A nanobody against a DUF4878 domain

An arginine, long and positively charged, sits on a strand of our target, a DUF4878 domain-containing protein from Bacteroidota. The site around it spans neighboring strands, loops and part of a helix. All structures and binding effects here come from evaluating modelled interfaces, and none is measured.

The target sequence is MNKFVLAALLFAGLFFNSCERKLSQNDVENELKKAMTNQLYKGIGNDSSKVKYQVVSVNFFEDKGFYECEFKVHMTSNTTDTTGIMAARISKDFSRVARKY

The starting nanobody is QVQLQESGGGLVQAGGSLRLSCAASGSSFRINAMGWYRQAPGKEREFVATIFSDGSTNYADSVKGRFTISRDNAKNTVYLQMNSLKPEDTAVYYCAVDAFDLDDEGDFYEYWGQGTQVTVSS

Co-folded model of the target and the binder:
């Protein structure tokens, strides 16, 4: 077997062994909702006793290493009961959340 | 739309006090919460204090007992009284507002001020 054929087999083997894990759409949605929920509570000092956030759903698309998201959020407190849309951009590792305005 | 104007930062000696102010202006919004956040050089922005529409408050552990958040609803203004300041409190302090847009049915928005520098000398 010549060196070129061996190198091609090694690359083919590396290609199969380097198959990237792809999250399902449902998995991405769950991670996005989790990231948004964590950011909302972090913004109020991780205290859920005054306000409850429920991130109900997300519509998203991928753009240049980020997810562009619209979340449906139900917010409740002693004085409010409001459901609305929150727009945010989330990094693909789900570690950074930037709310849009 | 909401615009935020911060004031009250400056240089102070350790053990001293400062009072920050943040006025929210604009039309067609309902404020859900107002808060203070800070960012020291080379660190991530961190939560300091928040006040909710019902007047209840929450504080970061590092500032409890030293900082007091308050609100003047008539002026849509939030204050941060900072006492017993430490060099570790040195940061840019940001005001932020979580608001519901009354013109845009069903939208929440997060508005941020430009920040005010607080420097605590030892």
């Amino acid at each position: 077997m010549n060196k070129f054929v061996l190198a091609a087999l090694l690359f083919a083997g590396l290609f199969f062994n380097s198959c990237e894990r792809k999250l399902s759409q449902n998995d991405v949605e769950n991670e996005l909702k989790k990231a948004m929920t964590n950011q909302l509570y972090k913004g109020i000092g991780n205290d859920s006793s005054k306000v409850k956030y429920q991130v109900v759903s997300v519509n998203f698309f991928e753009d240049k290493g980020f997810y562009e998201c619209e979340f449906k959020v139900h917010m409740t407190s002693n004085t409010t009961d409001t459901t609305g849309i929150m727009a945010a951009r989330i990094s693909k590792d789900f570690s950074r959340v930037a709310r849009k305005y | 739309q909401v615009q935020l104007q911060e004031s009250g930062g400056g240089l102070v000696q350790a053990g001293g006090s400062l009072r920050l102010s943040c006025a929210a202006s604009g039309s067609s919004f309902r404020i859900n919460a107002m808060g203070w956040y800070r960012q020291a050089p080379g660190k991530e922005r961190e939560f300091v204090a928040t006040i909710f529409s019902d007047g209840s408050t929450n504080y970061a552990d590092s500032v409890k007992g030293r900082f007091t958040i308050s609100r003047d609803n008539a002026k849509n203004t939030v204050y941060l009284q900072m006492n017993s300041l430490k060099p570790e409190d040195t940061a840019v302090y940001y005001c932020a507002v979580d608001a519901f847009d009354l013109d845009d049915e069903g939208d929440f928005y997060e508005y941020w001020g430009q920040g005010t520098q607080v420097t605590v000398s030892s």

Numbering runs sequentially along each chain, with no antibody scheme. Every substitution is in the binder, and each mutant is built on and compared with the best design so far, the baseline.

Does E110K bind better or worse than the baseline? Far worse, by prediction. In CDR3, E110 lies against that arginine, the target's R99, and forms a salt bridge with it. The mutant has no reliable pose, plausibly because lysine replaces attraction with repulsion.

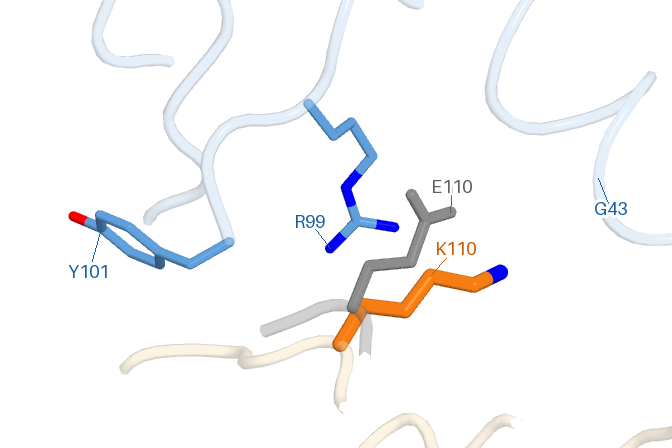
E110K near target G43, R99 and Y101, with the old side chain gray, the new one orange and target residues blue. Only one of the repeated predictions is pictured each time, with dashes for its possible hydrogen bonds; the discussion ignores those that don't recur across predictions.

How does D98Y+G106V stack up? Far behind in the model, with no dependable pose. In CDR3, D98 also pairs with target R99, while G106 makes a backbone hydrogen bond with target I85. Tyrosine removes a charge and valine may strain the backbone, but we cannot separate their effects.

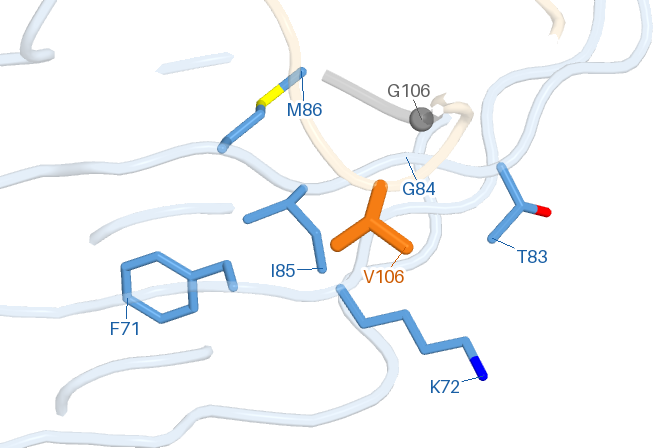
G106V laid onto the baseline pose, near target T83, G84, I85 and M86.

Does N58W cost us anything? Yes, a great deal of predicted binding. N58, in CDR2, hydrogen bonds to the backbone of target I44 and rests against target D47. Tryptophan leaves the pose uncertain, and may be too bulky for this polar spot.

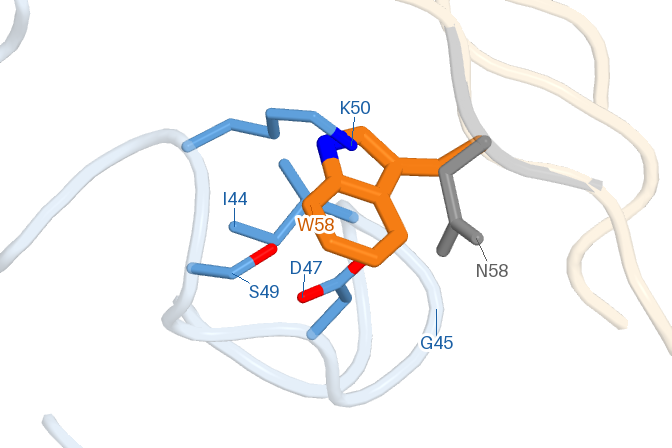
N58W laid onto the baseline pose, near target I44, D47 and K50.

Is F52L better or worse? Worse, the model says. The ring of F52, in CDR2, lies against the target's I44, K50 and V51. Leucine is still hydrophobic but gives no trustworthy pose, perhaps because it reaches less far.

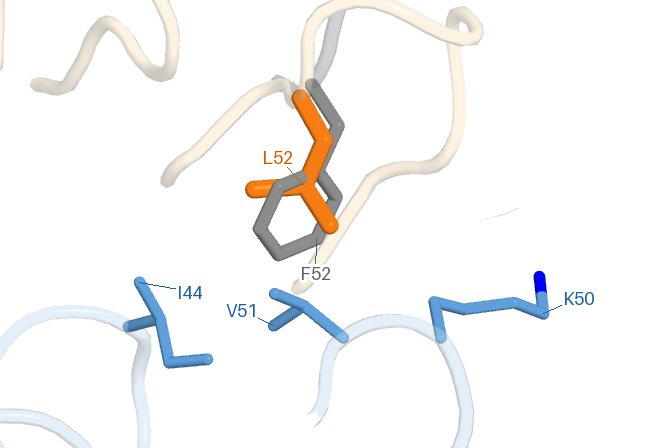
F52L beside target I44, K50 and V51.

Where does D54E+F100L stand? Behind the baseline in predicted binding. D54 in CDR2 only grazes target N78 and T79, and F100 in CDR3 leans on target T82. With the acid lengthened and the ring gone, no clear pose emerges, and either substitution could be responsible.

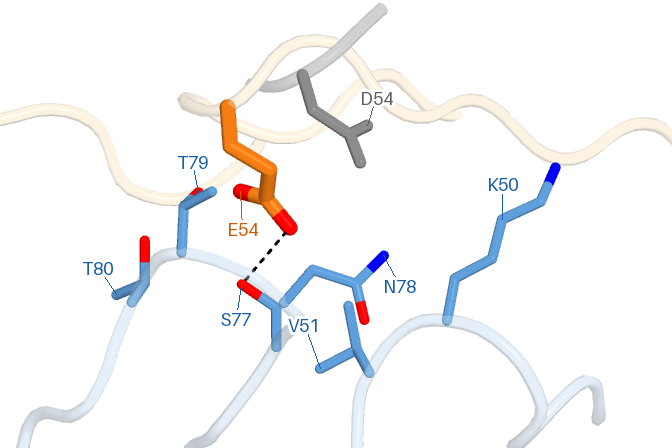
D54E near target S77, N78, T79 and T80.

Is there a price for F52E+G106D? Yes, a large computed loss. One acid replaces the ring beside target I44 and V51, and another replaces the glycine bonded to target I85. Burying charge is generally costly, though without a settled pose we cannot divide the blame.

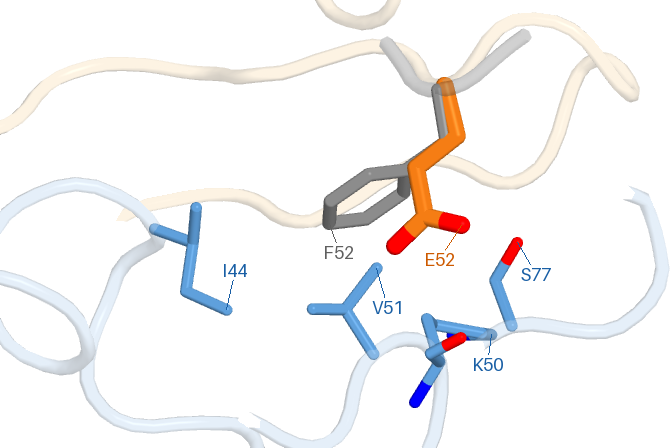
F52E laid onto the baseline pose, near target I44, K50 and V51.

Does F52V+F100L bind better or worse? It is predicted to bind far worse, and its placement is unresolved. Both rings give way to smaller side chains, probably thinning the packing against target I44, V51 and T82.

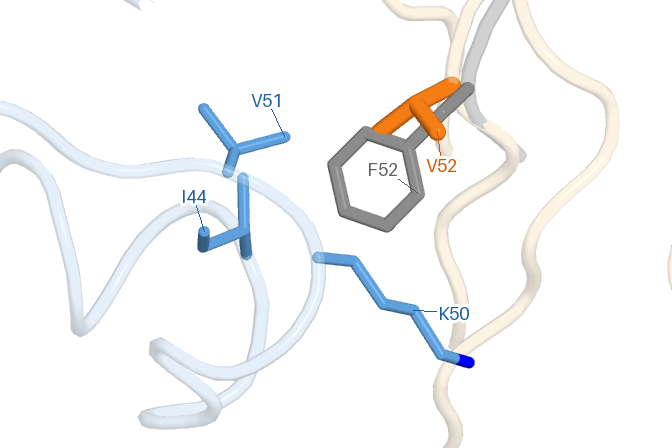
F52V beside target I44, K50 and V51.

How does F52A compare? Far behind, as modelled. A methyl group can hardly cover target I44, K50 and V51, and no convincing pose remains. This lone substitution suggests that position 52 needs substantial nonpolar bulk.

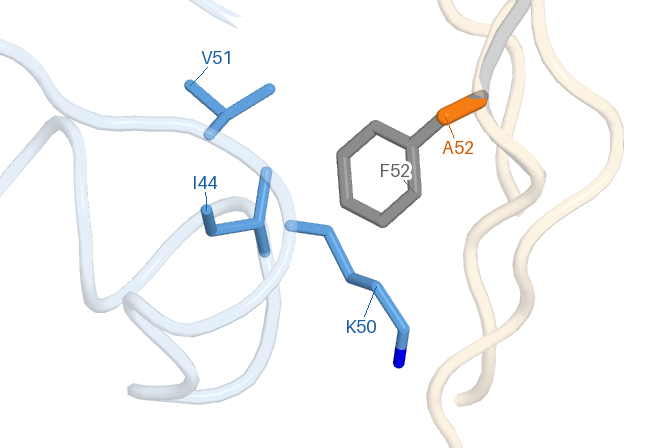
F52A laid onto the baseline pose, near target I44, K50 and V51.

Does N58Y cost us binding? Yes, predicted binding drops, though less than with tryptophan. The pose is again uncertain. Tyrosine can hydrogen bond, but its hydroxyl probably sits too far out to copy asparagine's link to the backbone of target I44.

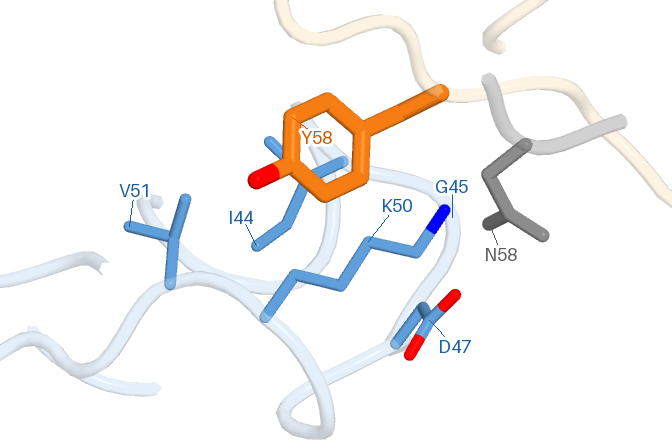
N58Y near target I44, G45, D47 and K50.

Is S56I better or worse? Better, by prediction. In CDR2, serine touches target K50, while isoleucine reaches both K50 and V51, plausibly burying more nonpolar surface. Other contacts shift too: binder D54 gains hydrogen bonds to target S77 and T79, binder R30 and S53 lose theirs to target T82 and T79 respectively, and F52 leaves K50. S56I joins the baseline.

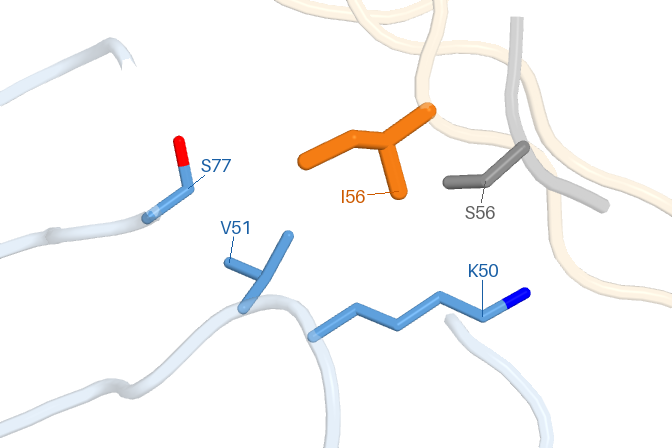
S56I near target K50, V51 and S77.

How does D107S+Y109H measure up? Ahead in the model. Both lie in CDR3, where position 107 only brushes target I85 before and after. H109 keeps tyrosine's contact with target Y101 and adds a hydrogen bond to its backbone. Elsewhere, binder Y111 meets Y101, N58 settles against target I44, and E110 gains further salt bridging to target R99. Neither substitution can take sole credit, and both are carried forward.

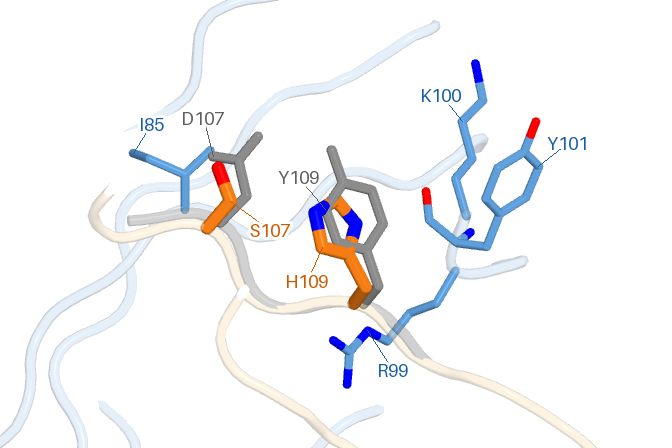
D107S+Y109H near target I85, R99, K100 and Y101.

Do we lose anything with T50L+T57P? Yes, predicted binding falls sharply, with no credible pose. In CDR2, T50 contacts target I44, and the backbone of T57 hydrogen bonds to target K50. Leucine may crowd the first contact, or proline may distort the backbone that makes the second.

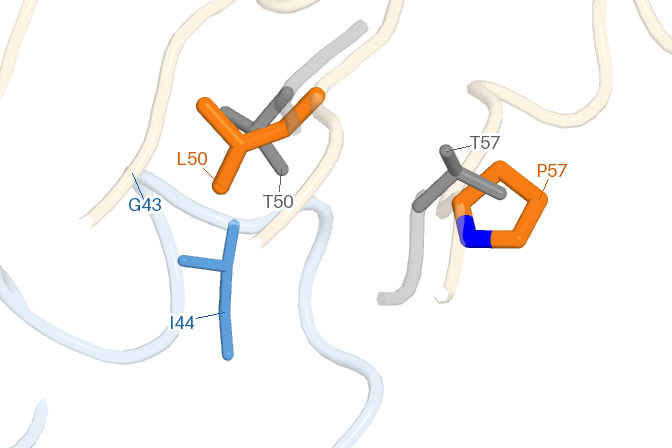
T50L+T57P with target G43 and I44.

Does F108I bind better or worse? Computed binding improves. In CDR3, the phenylalanine lies across target T82, T83, G84 and M86. Isoleucine gives up the threonines, keeps G84 and M86, and contacts target M75, while the backbone hydrogen bond to target I85 persists. Binder N58 loses its packing against target I44. A compact branched side chain may fit the methionines better, and F108I enters the baseline.

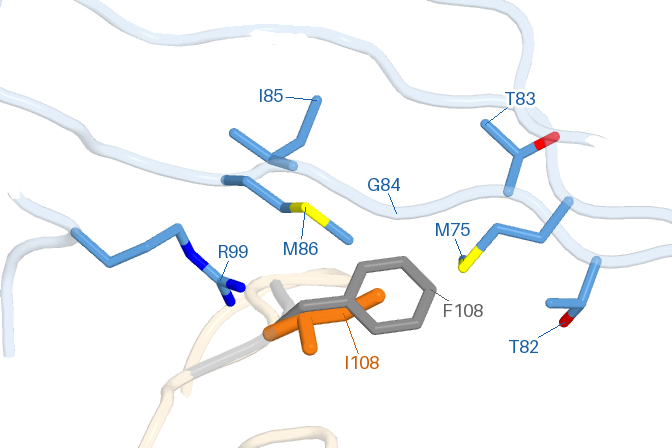
F108I near target M75, T82, G84, I85 and M86.

Where does N58E stand against the baseline? Far behind, in prediction. N58 now hydrogen bonds to target K50, so an acid might look attractive, yet the mutant has no reliable pose. Nearby target D47 could repel it. Together with the aromatic mutants, this suggests a preference for a small, neutral side chain.

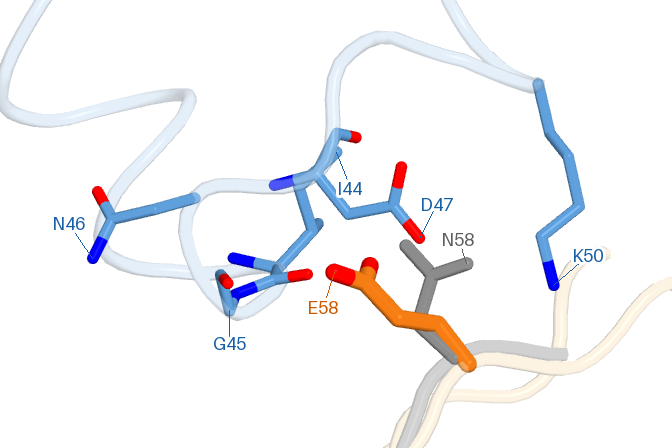
N58E laid onto the baseline pose, near target I44, D47 and K50.

Does Y111H cost anything? No, predicted binding holds. Y111, in CDR3, rests against target Y101, whereas histidine scarcely reaches it, so that contact seems to contribute little. The baseline keeps tyrosine.

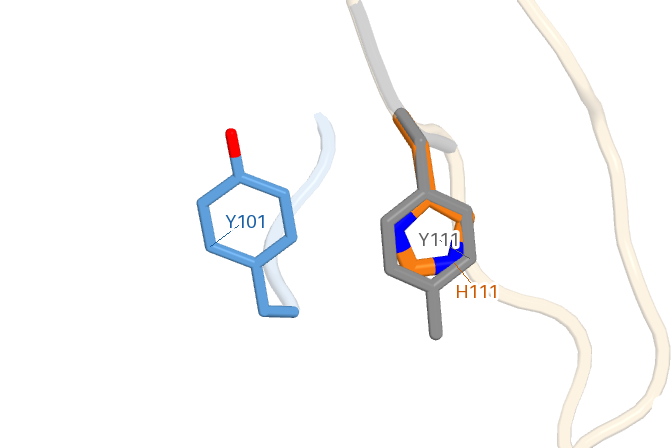
Y111H beside target Y101.

Is F52M better or worse? Neither, it is modelled as about the same. Phenylalanine contacts target I44 and V51, and methionine keeps only V51. Its long, flexible chain may fill space that shorter replacements cannot, although those were tried before I56 arrived alongside. The baseline keeps F52.

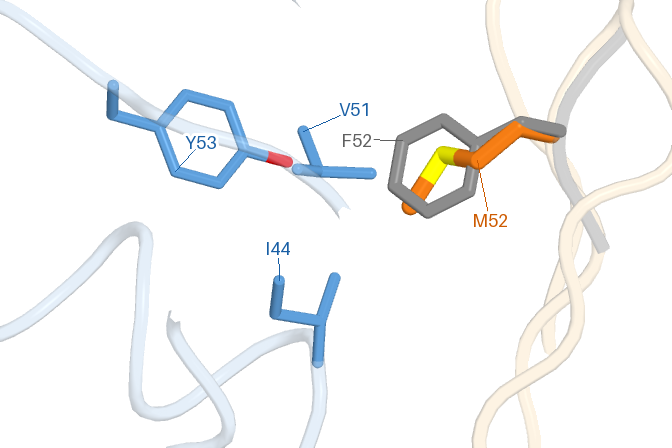
F52M near target I44, V51 and Y53.

The best design overall is S56I+D107S+F108I+Y109H. It is predicted to bind far better than the start, with moderate confidence in the modelled interface.

Its sequence is QVQLQESGGGLVQAGGSLRLSCAASGSSFRINAMGWYRQAPGKEREFVATIFSDGITNYADSVKGRFTISRDNAKNTVYLQMNSLKPEDTAVYYCAVDAFDLDDEGSIHEYWGQGTQVTVSS

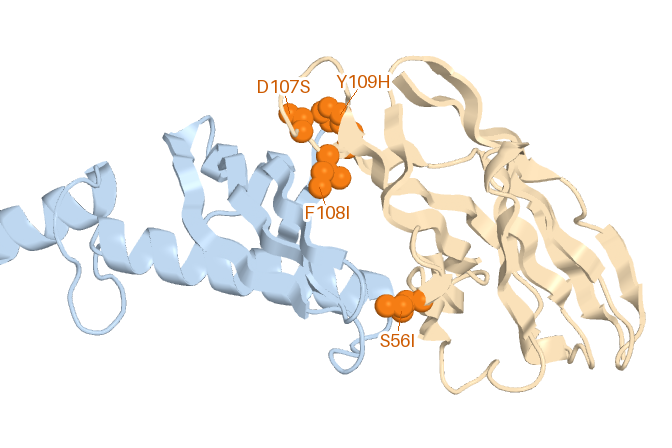
The final complex, with the target pale blue, the binder pale orange and side chains that differ from the start as orange spheres.

So what does this target want? The predictions favor acids facing its R99, supplied by binder E110 and D98, although only E110 is tested alone. Along the target's strands, they favor backbone pairing with I85 through binder G106 and I108, with isoleucine against M75 and M86. Histidine at 109 suits target Y101, at least alongside S107, while 111 accepts either tyrosine or histidine.

Around the target's I44, K50 and V51, the predictions favor phenylalanine or methionine at binder position 52, isoleucine at 56 and asparagine at 58. Binder D54 supplies hydrogen bonds to target S77 and T79, and the untested framework residues Y37 and F47 cover target G43 to G45. The models argue against a positive charge at 110, short side chains at 52, and large rings or an acid at 58. Substitutions at 50, 54, 57, 98, 100 and 106 lose predicted binding only as members of pairs, so caution there rests on weaker evidence.